# Fitting a nanobody to the helical face of an M15 peptidase

A tyrosine stands out from a helix of the target, offering a ring to lean against and a hydroxyl to hydrogen-bond with. Isoleucines lie beside it, and charged side chains border the patch. The target is a cysteine peptidase of the peptidase M15 family, possibly a single domain of it, and the binder is a nanobody. All structures and outcomes here come from computer models of the complex, not from measurements.

Target sequence: MTLGENQEAFMRDVEKLLIYLHINGYYVRGGELERTQAQQEIYYNTGKSKTMQSNHLKRCAIDLHIFKNGVWLQSKQDLQEIGNYWESLNSLNRWGGNFTSFLDTPHFERNC

Starting nanobody: QVQLQESGGGLVQPGGSLRLSCAASGFTGDVFLSSWVRQAPGEGREWVSFILERDGRTYYADSVKGRFTIARDNVKNTLYLLMDSLKSDDTAVYYCAKYVDDGYAPITQYWGQGTQVTVSS

A model of the two together, with the target as the first chain:
Amino acid sequence: MTLGENQEAFMRDVEKLLIYLHINGYYVRGGELERTQAQQEIYYNTGKSKTMQSNHLKRCAIDLHIFKNGVWLQSKQDLQEIGNYWESLNSLNRWGGNFTSFLDTPHFERNC
Amino acid sequence: QVQLQESGGGLVQPGGSLRLSCAASGFTGDVFLSSWVRQAPGEGREWVSFILERDGRTYYADSVKGRFTIARDNVKNTLYLLMDSLKSDDTAVYYCAKYVDDGYAPITQYWGQGTQVTVSS
């Protein structure tokens, strides 16, 4: 599967996630999608990212800021069901709230 | 060809019960979300309930929570809405709607024709 095909498959899963979120009464704001190599180096060197191989570099990750009842949901507990849905869509899908080395609850990716 | 056919609507007294059915056929893509939507006279469409097809998790609007149950029969390929403790505010046309991922096409939404539910004393 080419990088372009992975990017397209990722965006289809984002569409499914947004349908799920909107039907269920969440409000969503987009965060970072594409990250440049220079920005990735800054994040790595400041501890905001634990890898130099971020899927944001490939446009296969997106940060989503998720709200319900006017409250910005940031904890793993509050977002766990959403993260579980994301990961159920494809075996390559990973939610940052389930990362073992660091917590990144806004992060949704296709690990391609 | 894709078909969604609702049935089971009718006239019922407040406090009564109904079971709506949605028979589905002809789907070749992956149905990932199935739902019930209603529209009361002079109002917009309101999502009532949905089920995630992969794992069977169910969700309900606050207005129907505890009174309505969404269920499916994958052998008969039929979606149900079990409605208890019906109120006049539940009077509406009820539609079955399904979201399909068939690969390279945009996600496609299919709707049935609707079935009328009328709750009156």
């Amino acid at each position: 599967m080419t990088l372009g095909e992975n990017q397209e498959a990722f965006m289809r899963d984002v569409e499914k996630l947004l349908i799920y979120l909107h039907i269920n009464g969440y409000y969503v704001r987009g965060g970072e999608l594409e990250r440049t190599q220079a920005q990735q180096e800054i994040y790595y060197n400041t501890g905001k990212s634990k890898t130099m191989q971020s899927n944001h570099l490939k446009r296969c990750a997106i940060d989503l800021h998720i709200f319900k009842n006017g409250v910005w949901l940031q904890s793993k507990q509050d977002l766990q069901e959403i993260g579980n849905y994301w990961e159920s869509l494809n075996s390559l899908n990973r939610w940052g709230g389930n990362f073992t080395s660091f917590l990144d609850t806004p992060h949704f990716e296709r690990n391609c | 060809q894709v078909q969604l056919q609702e049935s089971g609507g009718g006239l019922v007294q407040p406090g009564g019960s109904l079971r709506l059915s949605c028979a589905a056929s002809g789907f070749t893509g992956d149905v990932f979300l199935s739902s019930w939507v209603r529209q009361a006279p002079g109002e917009g469409r309101e999502w009532v309930s949905f089920i995630l097809e992969r794992d069977g998790r169910t969700y309900y609007a606050d207005s129907v929570k505890g009174r309505f149950t969404i269920a499916r029969d994958n052998v008969k390929n039929t979606l149900y809405l079990l409605m208890d403790s019906l109120k006049s505010d539940d009077t509406a046309v009820y539609y079955c709607a399904k979201y399909v991922d068939d690969g390279y096409a945009p996600i496609t939404q299919y709707w049935g024709q609707g079935t009328q539910v009328t709750v009156s004393s």

Numbering runs sequentially along each chain, without an antibody scheme. Each round alters the best design so far, called the parent.

## CDR3 and the edge of CDR2

Round 1 changes Ala105 to Gln and Ile107 to Tyr in the binder's CDR3. The alanine's backbone hydrogen-bonds to target Arg12, while the isoleucine rests against target Glu15, Lys16 and Ile19. The pair comes out far behind in the prediction and is dropped. No reliable binding arrangement emerges. Tyrosine may be too bulky here, but neither replacement is tested alone.

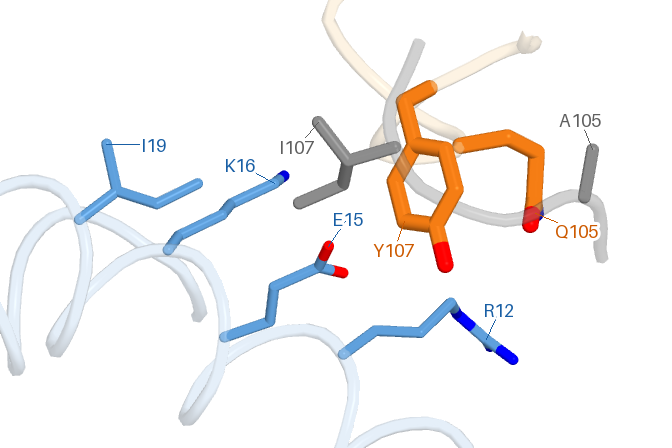
Ile107 to Tyr and Ala105 to Gln, with old side chains in gray, new ones in orange, and target Arg12, Glu15, Lys16 and Ile19 in blue. Here and below, any dashes link polar atoms that lie close in one sampled model; only those that persist from model to model count as bonds in the text.

Round 2 changes Asp55 to Asn in CDR2, where the aspartate has no lasting contact with the target. This is a predicted gain, and the variant becomes the parent. Asn55 only grazes target Ser88, but binder Arg57 gains a salt bridge to target Glu81. Removing a nearby negative charge may free the arginine to reach across.

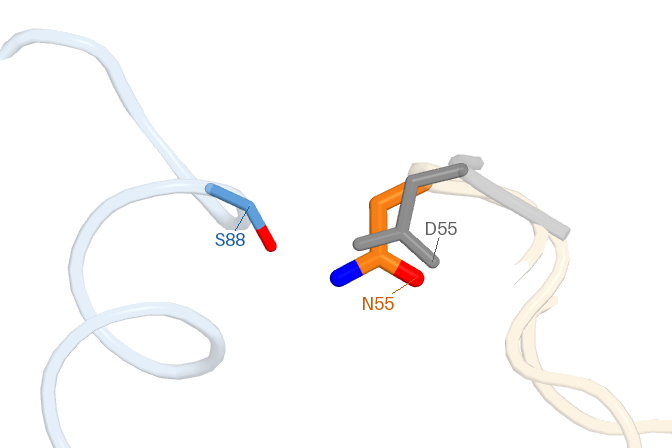
Asp55 to Asn beside target Ser88.

Round 3 combines Tyr59 to His with Tyr99 to Ile. Tyr59 hydrogen-bonds to target Tyr20 and Glu81 and lies against them and Asn24; Tyr99 covers target Ile19 and Ile23. The calculation strongly disfavors the pair, so the parent stays. The model cannot place this variant with confidence. Shortening both side chains plausibly leaves gaps, though their effects cannot be separated.

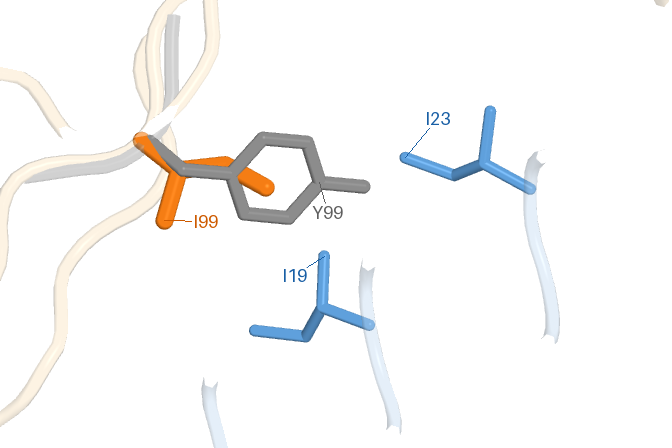
Tyr99 to Ile near target Ile19 and Ile23, with the variant laid onto the parent's pose.

Round 4 takes Pro106 to Tyr, at a CDR3 position that just brushes target Arg12. The result is a large predicted loss. The tyrosine finds no steady partner, and so small a change in contacts explains little. Proline's restricted backbone may help shape the loop.

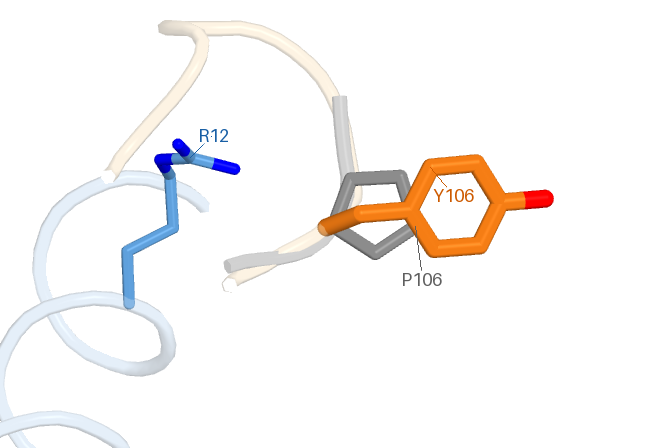
Pro106 to Tyr near target Arg12.

Round 5 pairs Tyr99 to Ala with Asp102 to Glu. The tyrosine sits on target Ile19 and Ile23, and the aspartate skims target Arg12. This variant is predicted to impair binding severely. It has no dependable pose. Uncovering the hydrophobic isoleucines seems the likelier cause, but the longer acid could contribute.

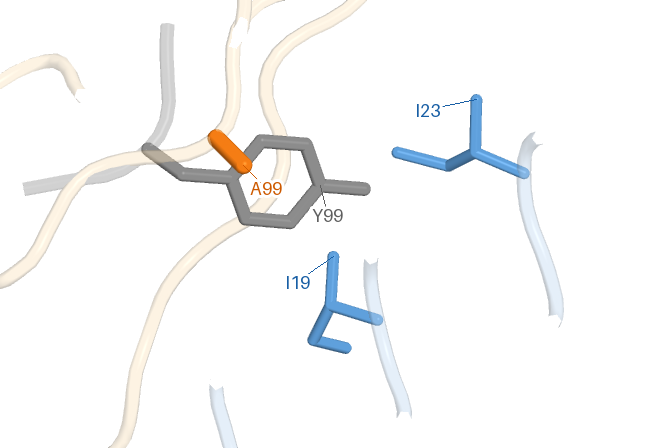
Tyr99 to Ala with target Ile19 and Ile23.

## CDR1 and CDR2 along the helices

Round 6 changes Leu52 to Ile, where the binder meets target Tyr20 and Tyr85. It comes out behind in the prediction, and leucine stays. Isoleucine touches the same rings, and binder Arg54 even gains contact with target Ser88, so the contacts do not explain the loss. Branching closer to the backbone may fit less comfortably.

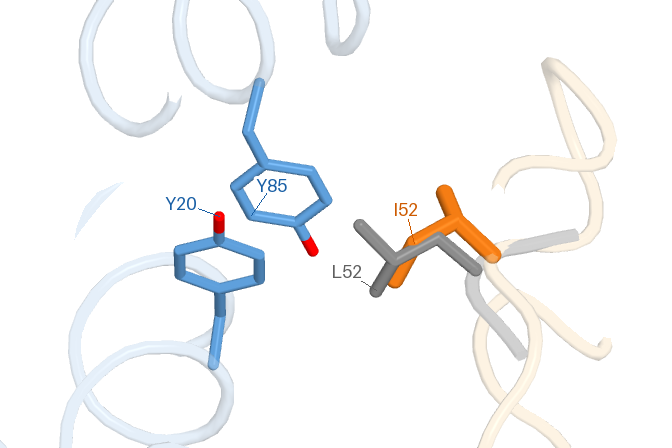
Leu52 to Ile with target Tyr20 and Tyr85.

Round 7 turns to CDR1 with Phe32 to Leu. The phenyl ring lies along target Lys16. The replacement is heavily disfavored by the calculation, and the variant's placement is uncertain. Lysine has a long hydrocarbon stem beneath its charge, which a broad ring probably covers better than leucine can.

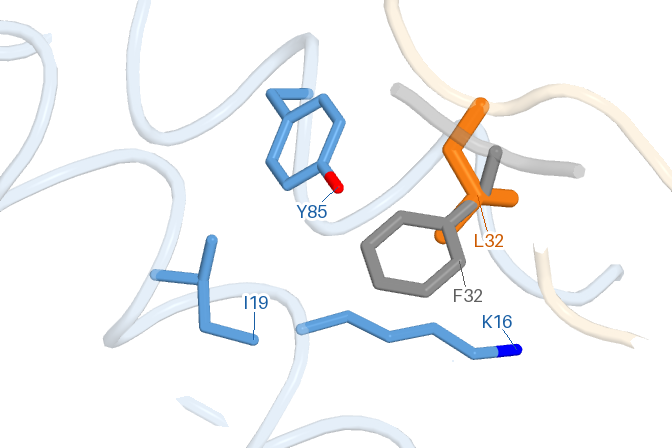
Phe32 to Leu with target Lys16, Ile19 and Tyr85.

Round 8 changes Asp30 to Glu, at a CDR1 position with no consistent target contact. The variant comes out ahead in the prediction and becomes the parent, keeping Asn55. Glu30 just reaches target Lys16, and binder Arg54 settles against target Ser88. The extra methylene may bring the negative charge nearer the lysine, although the contact is marginal.

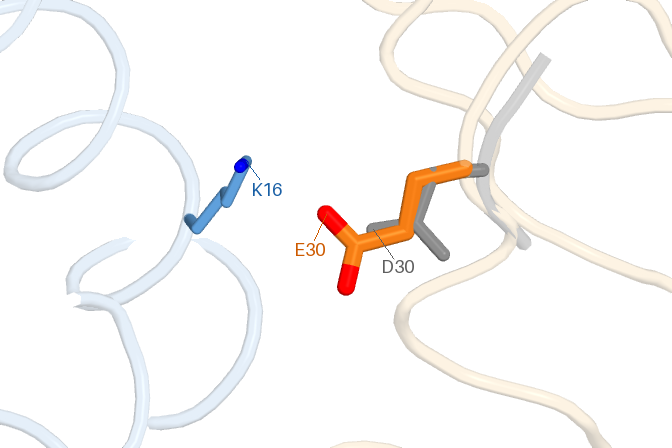
Asp30 to Glu near target Lys16.

Round 9 makes two replacements, Leu33 to Trp and Asn55 to Phe. In this parent, Leu33 leans on target Ile23, and Asn55 lightly touches target Tyr85 and Ser88. Together they give a predicted loss and are not kept. The nanobody docks differently, with Trp33 against target Glu81, Asn84 and Tyr85, and Phe55 against target Ser88, Asn90 and Ser91. The new contacts apparently do not repay leaving the old arrangement.

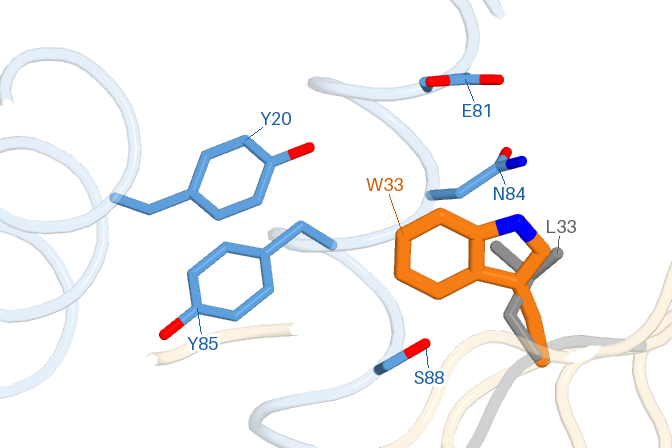
Leu33 to Trp with target Tyr20, Glu81, Asn84, Tyr85 and Ser88, the parent laid onto the new pose.

## The hydrophobic center

Round 10 tries Tyr99 to Leu, replacing the ring that spans target Ile19 and Ile23. The prediction puts it far behind the parent. Leucine reaches only Ile19. Elsewhere, binder Leu33 leaves target Ile23, binder Tyr59 leaves target Asn24, and binder Gly103 loses a backbone hydrogen bond to target Arg12. This suggests that the tyrosine's reach helps seat the wider interface, consistent with the paired rounds that put isoleucine or alanine here.

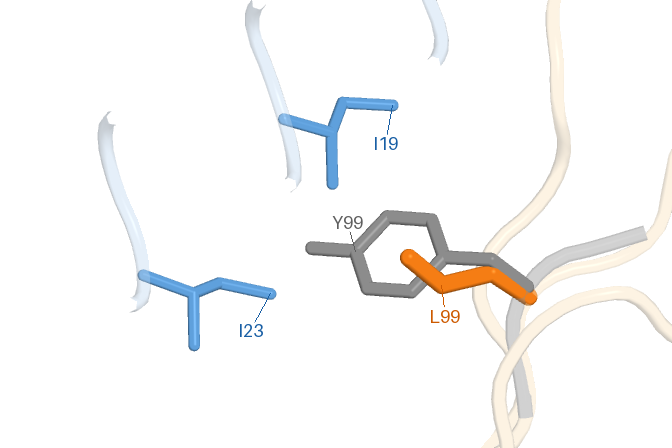
Tyr99 to Leu with target Ile19 and Ile23.

Round 11 changes Phe32 to Glu. In the current parent the ring contacts both Lys16 and Ile19 of the target. A large predicted loss follows, with no trustworthy pose. An acid beside a lysine sounds attractive, but this position seems to need broad nonpolar coverage, and a carboxylate is costly to bury against isoleucine.

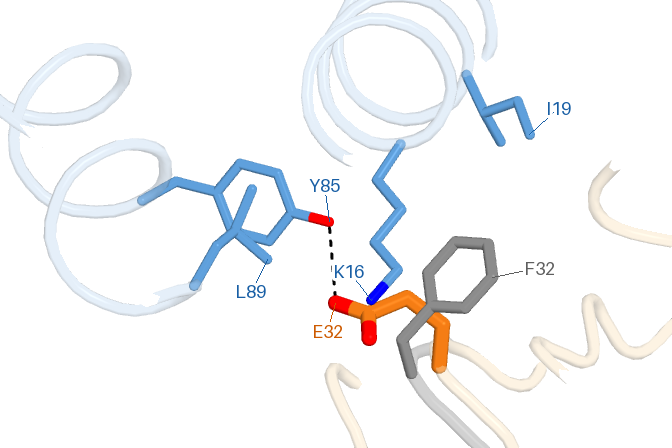
Phe32 to Glu with target Lys16, Ile19, Tyr85 and Leu89.

Round 12 joins Phe32 to Gln with Tyr99 to Phe. Both original rings touch target Ile19, the first also meeting Lys16 and the second Ile23. The combination is strongly disfavored by the calculation, which settles on no clear complex. Losing the ring at position 32 could suffice, given the results for leucine and glutamate, so the value of Tyr99's hydroxyl remains open.

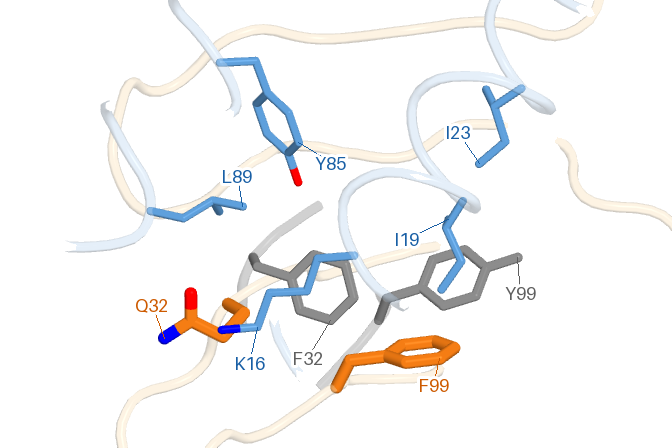
Tyr99 to Phe and Phe32 to Gln with target Lys16, Ile19, Ile23, Tyr85 and Leu89.

## Around target Tyr20 and Glu81

Round 13 takes Leu52 to Tyr, where leucine nestles against target Tyr20 and Tyr85. This is predicted to impair binding greatly, and no convincing pose is found. The ring may be too large. Together with the isoleucine result, this points to a space that is selective about shape.

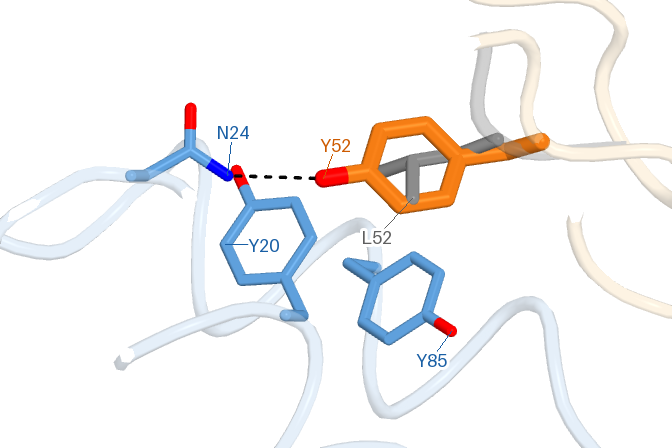
Leu52 to Tyr with target Tyr20, Asn24 and Tyr85.

Round 14 changes Tyr59 to Met. The tyrosine hydrogen-bonds to target Tyr20 and Glu81 while pressing against both and Asn24. The variant falls behind in the prediction. Methionine makes only glancing contact with Asn24 and Glu81, probably because a flexible nonpolar chain supplies neither the flat ring nor the hydroxyl.

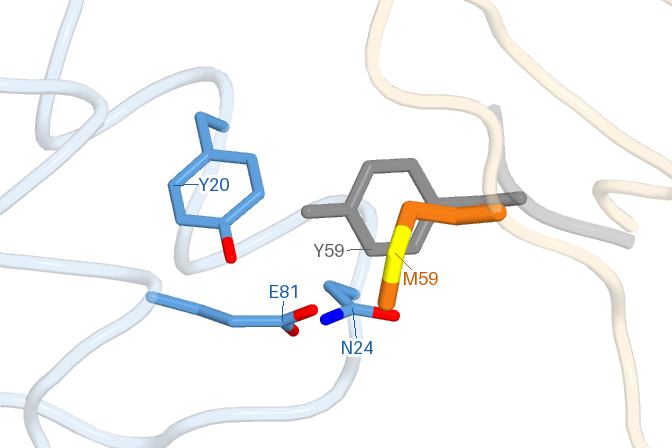
Tyr59 to Met with target Tyr20, Asn24 and Glu81.

Round 15 changes Arg57 to Tyr, at the binder's salt bridge to target Glu81. The predicted loss is large, and the parent remains. Tyr57 does lie against target Tyr20 and Glu81 and hydrogen-bonds to Asn24. However, the salt bridge is gone, and binder Tyr59 loses its hydrogen bonds and its packing against Tyr20. The new ring appears to displace a better-placed neighbor.

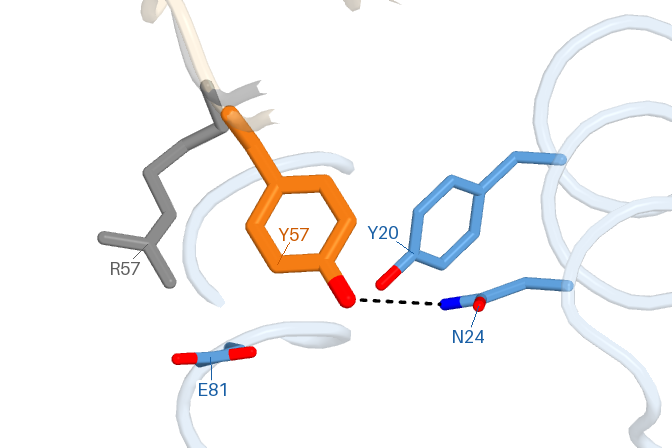
Arg57 to Tyr with target Tyr20, Asn24 and Glu81.

## CDR3 beside target Arg12 and Glu15

Round 16 combines Tyr104 to Ala with Ala105 to Arg. In the parent, both original residues merely skim target Arg12. The calculation favors the pair, which is carried forward. Ala104 hydrogen-bonds to Arg12 through its backbone, taking over from binder Gly103, while Arg105 hardly touches it. Binder Ile107 gains contact with Arg12 and a backbone hydrogen bond to target Glu15. The loop seems to sit better, though neither replacement can be credited alone.

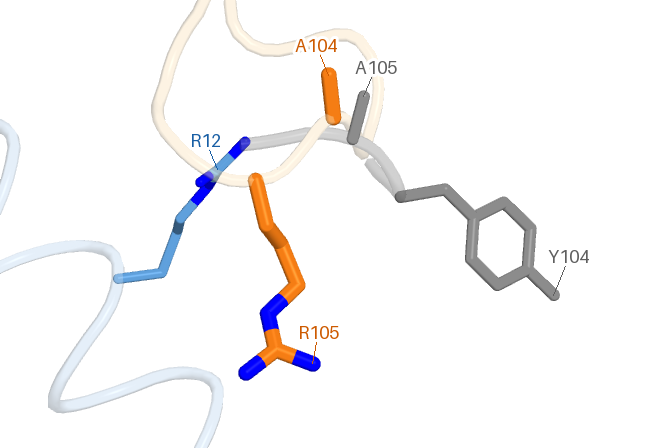
Tyr104 to Ala and Ala105 to Arg near target Arg12, the parent laid onto the new pose.

Round 17 changes Ile107 to Glu. The isoleucine lies among target Arg12, Glu15, Lys16 and Ile19, with its backbone hydrogen-bonded to Glu15. The variant comes out far behind in the prediction and cannot be docked reliably. Despite the positive charges nearby, glutamate probably sacrifices nonpolar packing and may repel Glu15.

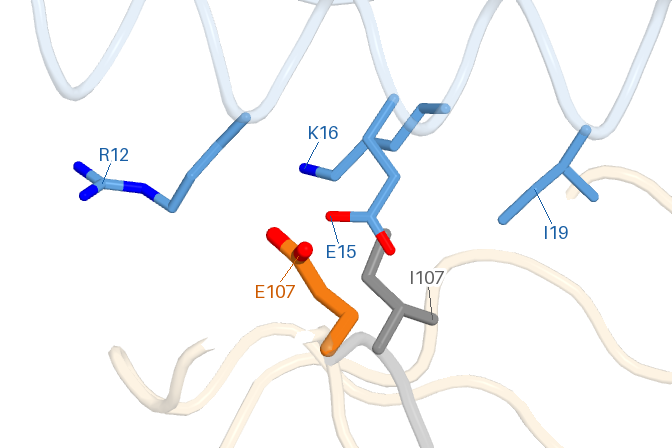
Ile107 to Glu with target Arg12, Glu15, Lys16 and Ile19.

## The whole interface

The best design is the parent from round 16, far ahead of the start in the prediction. It carries Asp30 to Glu, Asp55 to Asn, Tyr104 to Ala and Ala105 to Arg.

Its sequence: QVQLQESGGGLVQPGGSLRLSCAASGFTGEVFLSSWVRQAPGEGREWVSFILERNGRTYYADSVKGRFTIARDNVKNTLYLLMDSLKSDDTAVYYCAKYVDDGARPITQYWGQGTQVTVSS

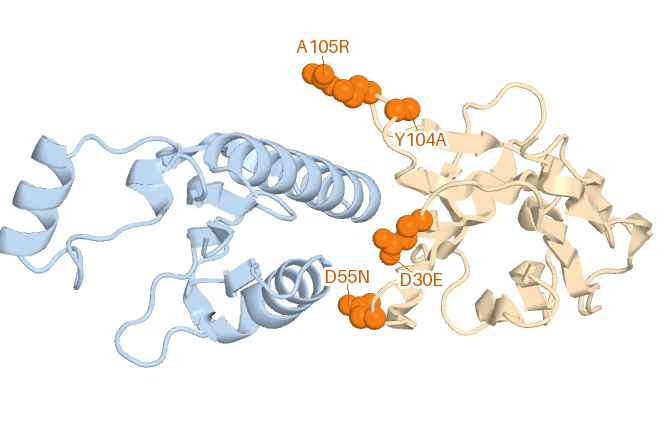
The final complex, with the target in pale blue, the binder in pale orange and side chains that differ from the start as orange spheres.

The predictions favor a closely fitted nonpolar center. Binder Phe32 covers target Lys16 and Ile19, Tyr99 spans target Ile19 and Ile23, Leu52 fits against target Tyr20 and Tyr85, and Ile107 lies along the target helix from Arg12 to Ile19. Binder Leu33, Trp47 and Phe50 complete the cover over target Ile23, though none is varied alone.

Around that center, they favor matched polar partners: binder Arg57 and Tyr59 facing target Glu81, with Tyr59 also bonding to target Tyr20, and a CDR3 backbone within reach of target Arg12 and Glu15. In the model, the untested binder residue Asp101 forms salt bridges with target Arg12 and Lys16, and binder Arg54, also untested, hydrogen-bonds to the backbone of target Ser88 and Leu89.

The predicted gains come from edge positions whose side chains scarcely touch the target. The calculations argue against shrinking the central rings, putting acids at nonpolar contacts, reshaping Leu52, exchanging Pro106 for tyrosine, and adding bulky rings where they displace a neighbor or shift the pose.